The target is a haloacid dehalogenase from Methermicoccus shengliensis, with the sequence MLERLEVMDEARERGLKLTREVVRLSSRAIRAAHTSHLDEAERMLARARKILDDIESTLSPHPMVYYAGFVHHAQQEYAEGCIFISLIKGERIPTPEELGVMDAAYLSGVADAVGELRRHILGLLAAGRIEHARTMLSVCEEIHHWLVQVDYPDAITMGLRRKTDVVAQLIDRTWSDVGAFMAARRIEEATKR

The starting design is a 90-residue minibinder, with the sequence GKEELIERIRRLMARAASLMEIVRELIEDEEDREYFMRALEVAYEYLDYVLEGLEDGGDEFFRDYREWTDELEALLQKLAELIEEARRRQ

Predicted structure:
């Protein structure tokens, strides 16, 4: 008994270390994507994928540890990064199977990617790329429409409803932001005579 | 340097907040006031995002953050001019 608990605790400690690295790489990849370093972002996520494979090998004998929550969080951050990059490249959103993550982590990652897409939209507005910003906002609306259709209890989705409500609020806020930048153009036209 | 850029961003955020106060006090048209406030808030939010990136180890993307700061400074200058023009028409 004590020997089995020691093996489990050692696996848990290694799993915690590895998941922190996945979160770090995924967060850095998202920043790289925002600064238009997409190749670097993809390399970071490829490294994160290899670490996720190591986590799965390390923790597969210990399901209580694997499903304790910290792996879900790391998978969520990884999925968010992959999905965000696909969205800004104008590509199809990868599936949970393609990403190799749990369904609940994937769904939360989709929702969180809208927050990152809002940041991308703000950058487009600041750069005067208003029509591109509107196009990306319509993508946010399509994602929200899809998320609303995922109608299952929180025990299965691990809190998706709250995230879906946040996405709706972000979309409303972003419409106001786009409107403000369009109004600034109206004022500029009024000053030209 | 990094320290100089951080100080510059903080000054620009303070300028955005100052322009928000001017808009609240001096822009009489409600539609104009709302639009200026929203645009200034967007500039403030994005400056704060750049600041976070620099503080979280943004040496990797320092040049990109400096270029974004240049663009945000230009946006704030343009908003300041538009606010002044709107105020003069009142």
């Amino acid at each position: 008994m004590l020997e089995r608990l020691e093996v489990m605790d050692e696996a848990r400690e290694r799993g915690l270390k590895l998941t922190r690295e996945v979160v770090r790489l995924s967060s850095r990849a998202i920043r790289a994507a925002h600064t238009s370093h997409l190749d670097e972002a993809e390399r970071m996520l490829a490294r994160a994928r290899k670490i996720l494979d190591d986590i799965e090998s390390t923790l597969s004998p210990h399901p209580m540890v694997y499903y304790a929550g910290f792996v879900h969080h790391a998978q969520q951050e990884y999925a968010e990064g992959c999905i965000f990059i696909s969205l800004i490249k104008g590509e199809r959103i990868p599936t949970p199977e393609e990403l190799g993550v749990m369904d609940a982590a994937y769904l939360s990652g989709v929702a969180d990617a809208v927050g990152e897409l809002r940041r991308h939209i703000l950058g487009l507005l600041a750069a005067g790329r208003i029509e591109h910003a509107r196009t990306m906002l319509s993508v946010c609306e399509e994602i929200h429409h899809w998320l609303v259709q995922v109608d299952y209890p929180d025990a299965i989705t691990m809190g998706l409803r709250r995230k879906t409500d946040v996405v709706a609020q972000l979309i409303d806020r972003t419409w106001s932001d786009v409107g403000a930048f369009m109004a600034a153009r109206r004022i500029e036209e009024a000053t030209k005579r | 340097g990094k320290e100089e850029l951080i100080e510059r961003i903080r000054r620009l955020m303070a300028r955005a907040a100052s322009l928000m106060e001017i808009v609240r006090e001096l822009i009489e048209d409600e539609e104009d006031r709302e639009y200026f406030m929203r645009a200034l808030e967007v500039a403030y939010e994005y400056l704060d995002y750049v600041l976070e990136g620099l503080e979280d180890g943004g040496d990797e993307f320092f040049r990109d953050y400096r270029e974004w700061t240049d663009e945000l400074e230009a946006l704030l200058q343009k908003l300041a001019e538009l606010i002044e023009e709107a105020r003069r028409r009142q």

The site is largely helical. On the target, one stretch runs from R28 to E40 and includes the loop residue H37, a second runs from R118 to A127, and a third from R173 to T191. The binder meets them with its second and third helices and the intervening loop. Binder V42 and Y46 rest on target L122, binder F61 lies against target R31, A32, T35 and H37, and binder E45 and E60 form salt bridges with target arginines.

All structures and binding outcomes described here are computed, and none has been measured. Each mutant is compared with the reference, the best design up to that point, which is initially the starting design.

In this binder, F61H together with W68N is predicted to boost binding. In the binder's loop, H61 keeps the phenylalanine's contacts with target A32, T35 and H37, gives up R31, and adds a hydrogen bond to E40. A polar ring plausibly suits a pocket with an acid at its edge. In helix 3, W68 lay against target H34 and T35, whereas N68 has no lasting contact, and binder Y65 and L72 now reach target T35 and A126, respectively. The credit cannot be divided between the mutations, and both enter the reference.

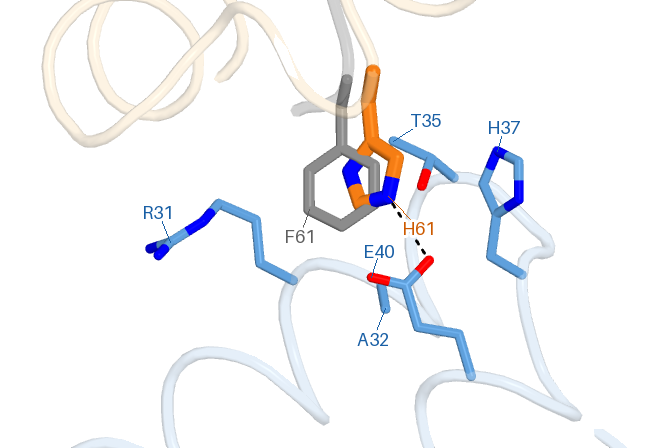
F61H beside target R31, A32, T35, H37 and E40, with the old side chain in gray, the new one in orange and target residues in blue. Here and below, any dashes link polar atoms that lie close in one sampled model; only those that persist from model to model count as bonds in the text.

With V42E and E85D, predicted binding weakens greatly, and the mutant cannot be placed reliably on the target. Binder V42, in helix 2, sits against target L122, D177 and F181. A glutamate there would bury a charge among hydrophobic groups and beside another acid. This seems a likelier cause than shortening binder E85, which only grazes target T191, although the two are not tested apart.

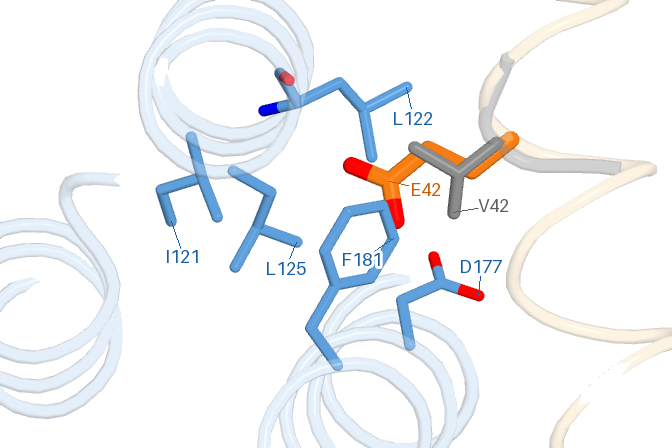
V42E overlaid on the reference pose, near target L122, D177 and F181.

The Y65W mutant is expected to bind the target far worse. Binder Y65, in helix 3, leans on target T35, and the tryptophan version yields no dependable bound structure. The larger indole may not fit the space that the tyrosine occupies, so aromatic character alone appears insufficient.

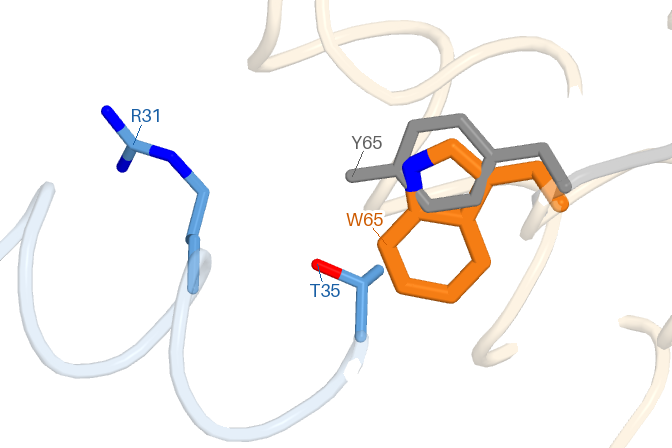
Y65W near target R31 and T35.

The predicted affinity conferred by R38D and H61D falls far below that of the reference, and the binding mode becomes uncertain. Binder R38, in helix 2, forms a salt bridge with target D177, hydrogen bonds to the backbone of R173 and covers A180. Binder H61 is hydrogen bonded to target E40. Each aspartate would therefore put a negative charge near a target carboxylate, and either could account for the loss.

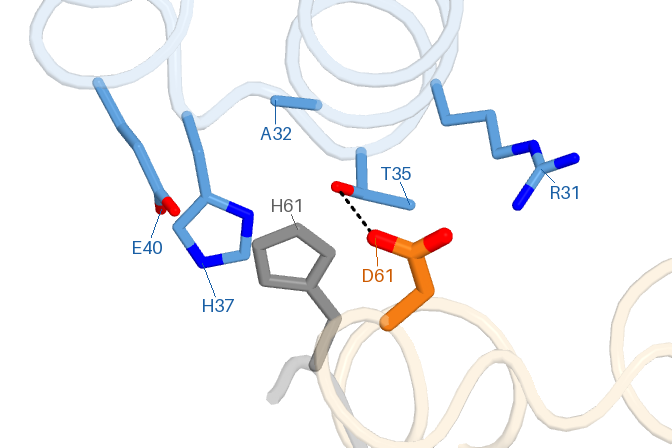
H61D among target R31, A32, T35, H37 and E40.

If H61S and L82D are made, the binder is predicted to bind much worse, again without a well-defined complex. Serine is probably too small to cover target A32, T35 and H37 as either ring did at binder position 61. In helix 3, binder L82 rests on target E188, where an aspartate would exchange a nonpolar contact for likely repulsion. Their separate effects are unknown.

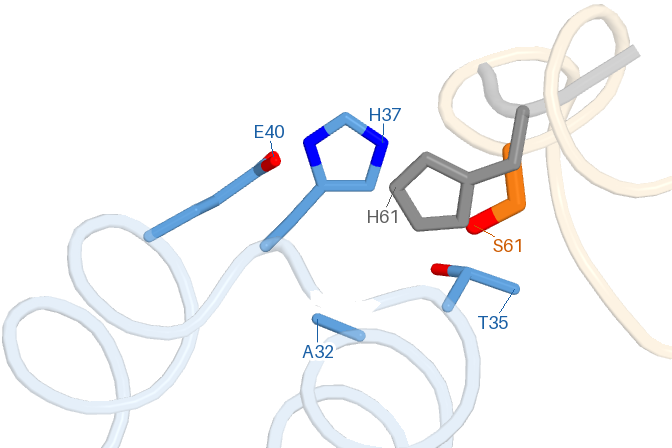
H61S beside target A32, T35, H37 and E40.

In this binder, G53Q sharply reduces predicted binding, leaving no credible docked arrangement. Binder G53, in helix 2, makes only glancing contact with target R31. Its value may lie in having no side chain, since a glutamine could crowd the arginine and hold the two surfaces apart.

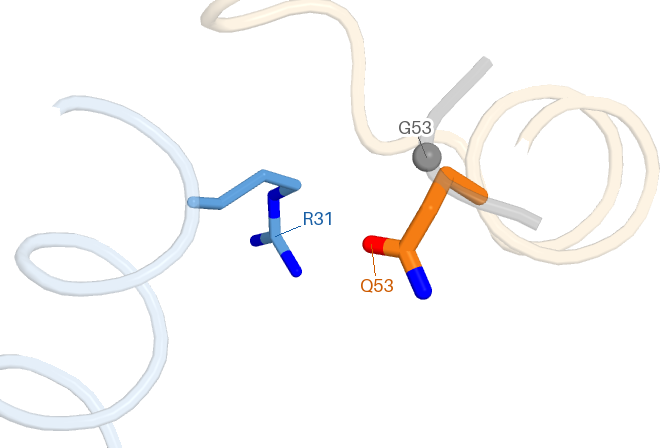
G53Q overlaid on the reference pose, next to target R31.

With A39G and R89Q, modelled binding is much weaker. The methyl group of binder A39, in helix 2, presses on target F181, while glycine merely brushes A180 and F181 and is also a poorer helix former. Binder position 89, near the end of helix 3, hardly reaches target T191 as either arginine or glutamine. The contacts thus point toward A39G, without isolating it.

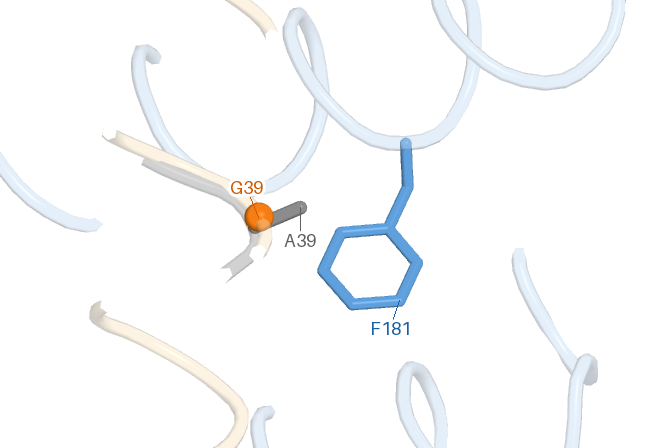
A39G opposite target F181.

The K78R mutant is expected to bind the target far better. In helix 3, binder K78 both lies against target E188 and forms a salt bridge with it, whereas R78 keeps only the packing. Binder L75 gains contact with target A126 and binder E85 with T191, while binder Y49 loses H34. Helix 3 may settle slightly differently, but these shifts do not readily explain so large a gain. K78R joins the reference.

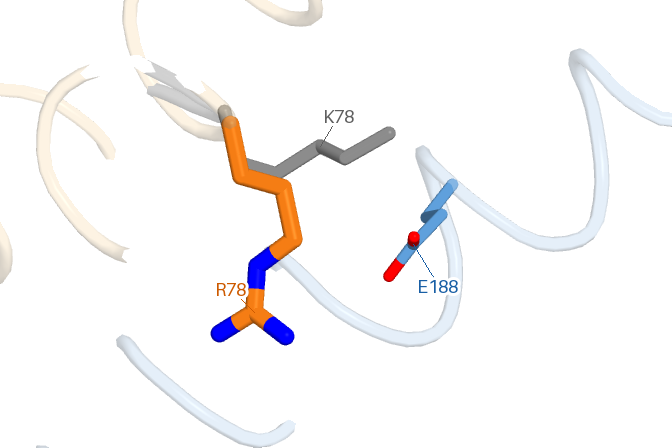
K78R alongside target E188.

The computed affinity conferred by Y65E and R89H trails that of the reference by a wide margin, and no trustworthy pose emerges. Glutamate removes the ring that binder Y65 sets against target T35, while R89 had little contact with target T191 to lose. Taken with Y65W, this suggests that position 65 is selective for size and chemistry, though R89H may contribute.

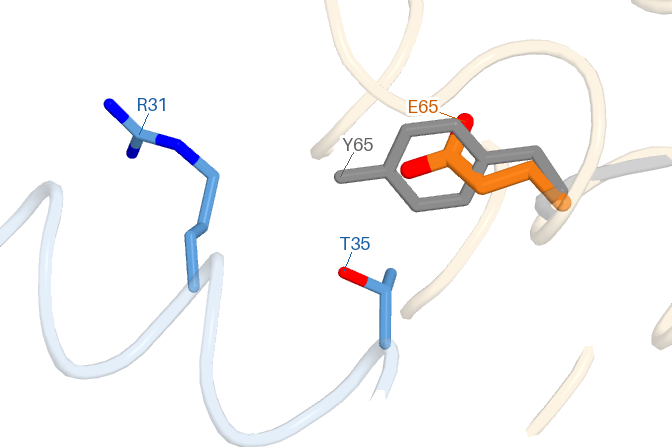
Y65E overlaid on the reference pose, near target R31 and T35.

If Y35T and Y49F are made, the binder is predicted to bind the target better. Both lie in helix 2. Binder Y35 touches only target A183 in the reference, but the smaller threonine nestles against A180, A183 and A184, a flat alanine surface that may welcome a compact side chain. Binder F49 keeps the tyrosine's contact with target R119 and recovers H34, so the hydroxyl appears dispensable. The gain belongs to the pair, and both are carried forward.

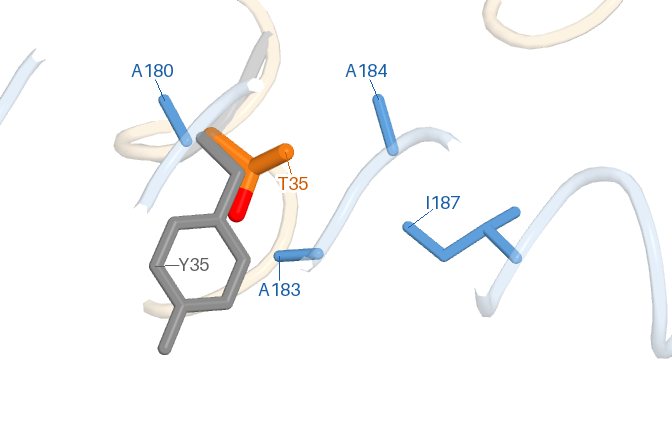
Y35T against target A180, A183, A184 and I187.

In this binder, E45Q with R78Y is predicted to reduce binding. Binder E45, in helix 2, forms a salt bridge with target R118 and touches L122, while Q45 retains only a hydrogen bond to R118. Binder R78 by now scarcely meets target E188, whereas Y78 lies against it and forms a hydrogen bond. Binder F49 and L82 also pick up target R31 and A184, respectively. The lost charge pairing may outweigh these additions, although the tyrosine cannot be cleared of blame.

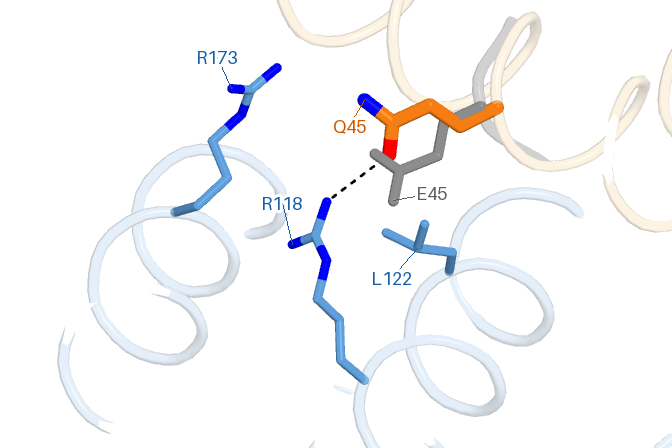
E45Q near target R118, L122 and R173.

With L75K and L82F, predicted binding weakens greatly. In helix 3, binder L75 spans target A126 and F181. Lysine keeps only F181 and brings a charge to a nonpolar patch, and binder A39 loses its own contact with F181. Binder F82 rests on target E188 just as the leucine did. Disruption around F181 is the more evident explanation, but the added bulk at position 82 could also matter.

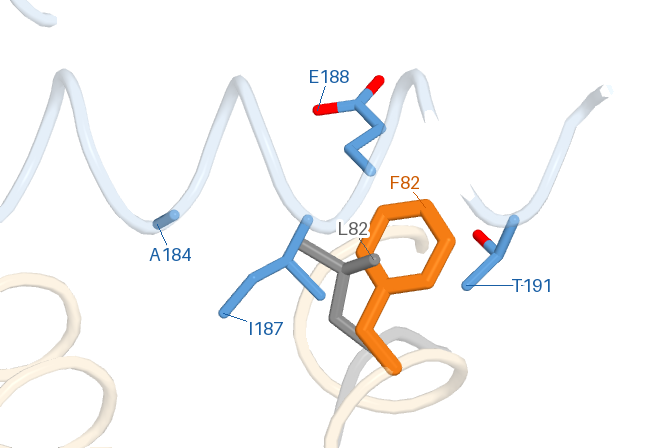
L82F beside target A184, I187, E188 and T191.

The E71T mutant is expected to bind about as well as the reference. In helix 3, binder E71 touches target A127, and threonine reaches both A126 and A127, while binder L72 lets go of A126. One contact seems simply to replace another, and the charge appears unnecessary. The reference keeps E71.

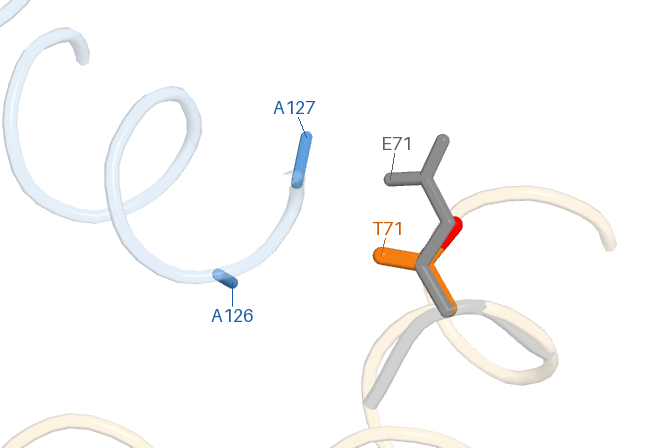
E71T next to target A126 and A127.

The predicted affinity conferred by E45Q and Y46W is far lower than that of the reference. Binder Q45 loses the salt bridge and only skims target R118 and L122. Its neighbor Y46 covers target L122 and G123, whereas W46 keeps G123 and trades L122 for R119. Binder F49 and E52 gain interactions with target R31, but binder H61 and D64 leave T35, and L72 leaves A126. The larger ring may shift the whole binder, which could explain why this mutant fares worse than the earlier one containing E45Q.

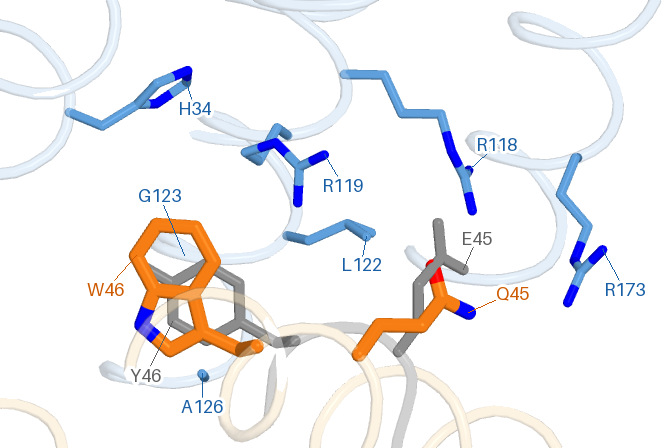
Y46W and E45Q with target R118, R119, L122 and G123.

If R78K is made, the binder is predicted to bind about equally well. Lysine restores the packing and salt bridge with target E188, which binder R78 only grazes. Since the opposite exchange was strongly favored earlier, arginine's advantage either depends on the surrounding sequence or is less certain than it first seemed. The reference keeps R78.

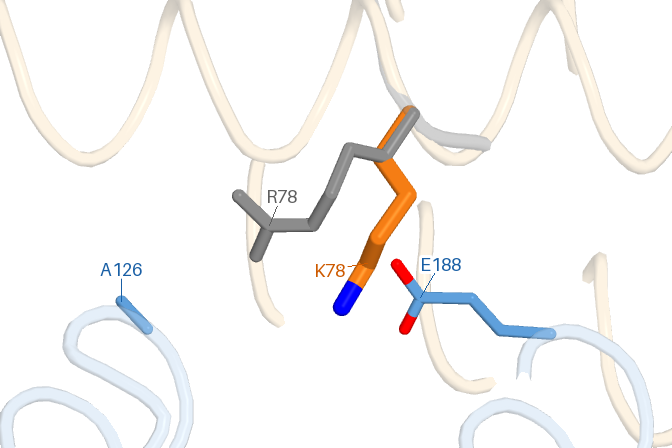
R78K near target A126 and E188.

The best design overall carries Y35T, Y49F, F61H, W68N and K78R. It is predicted to bind far better than the starting design, through a confidently modelled interface, and its sequence is GKEELIERIRRLMARAASLMEIVRELIEDEEDRETFMRALEVAYEYLDFVLEGLEDGGDEHFRDYRENTDELEALLQRLAELIEEARRRQ

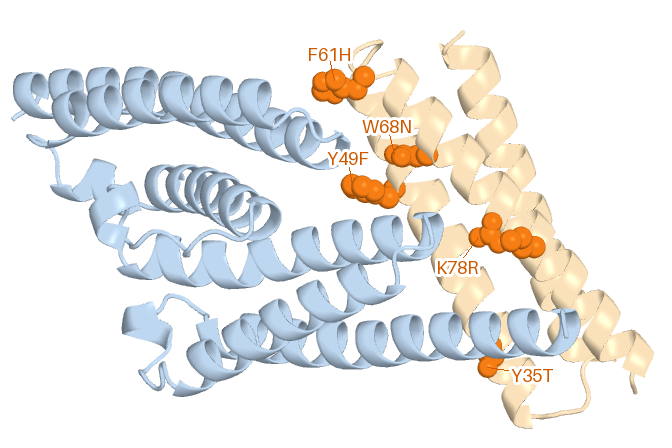
The final complex, with the target in pale blue, the binder in pale orange and the side chains that differ from the start as orange spheres.

The predictions favor a binder that covers the target's nonpolar center, L122, G123, A126 and F181, with closely fitting side chains: alanine at binder position 39, valine at 42, tyrosine at 46 and leucine at 75. A compact threonine at 35 suits the target's alanine surface, phenylalanine at 49 suits H34 and R119, and glycine at 53 leaves room for R31. Around target T35, they favor histidine at 61, which also reaches E40, and tyrosine at 65, with no need for tryptophan at 68. The preferred polar pattern places an acid at 45 opposite target R118 and keeps arginine at 38 near D177. Beside target E188, leucine is retained at 82 and either basic residue serves at 78, while position 71 accepts glutamate or threonine.

The predictions disfavor charges in the nonpolar center, acids facing target E40, D177 or E188, loss of the ring at 61, and added bulk at 46, 53 or 65. The evidence is most direct for positions 53 and 65, where single mutations were tested, while the other warnings are inferred from paired changes.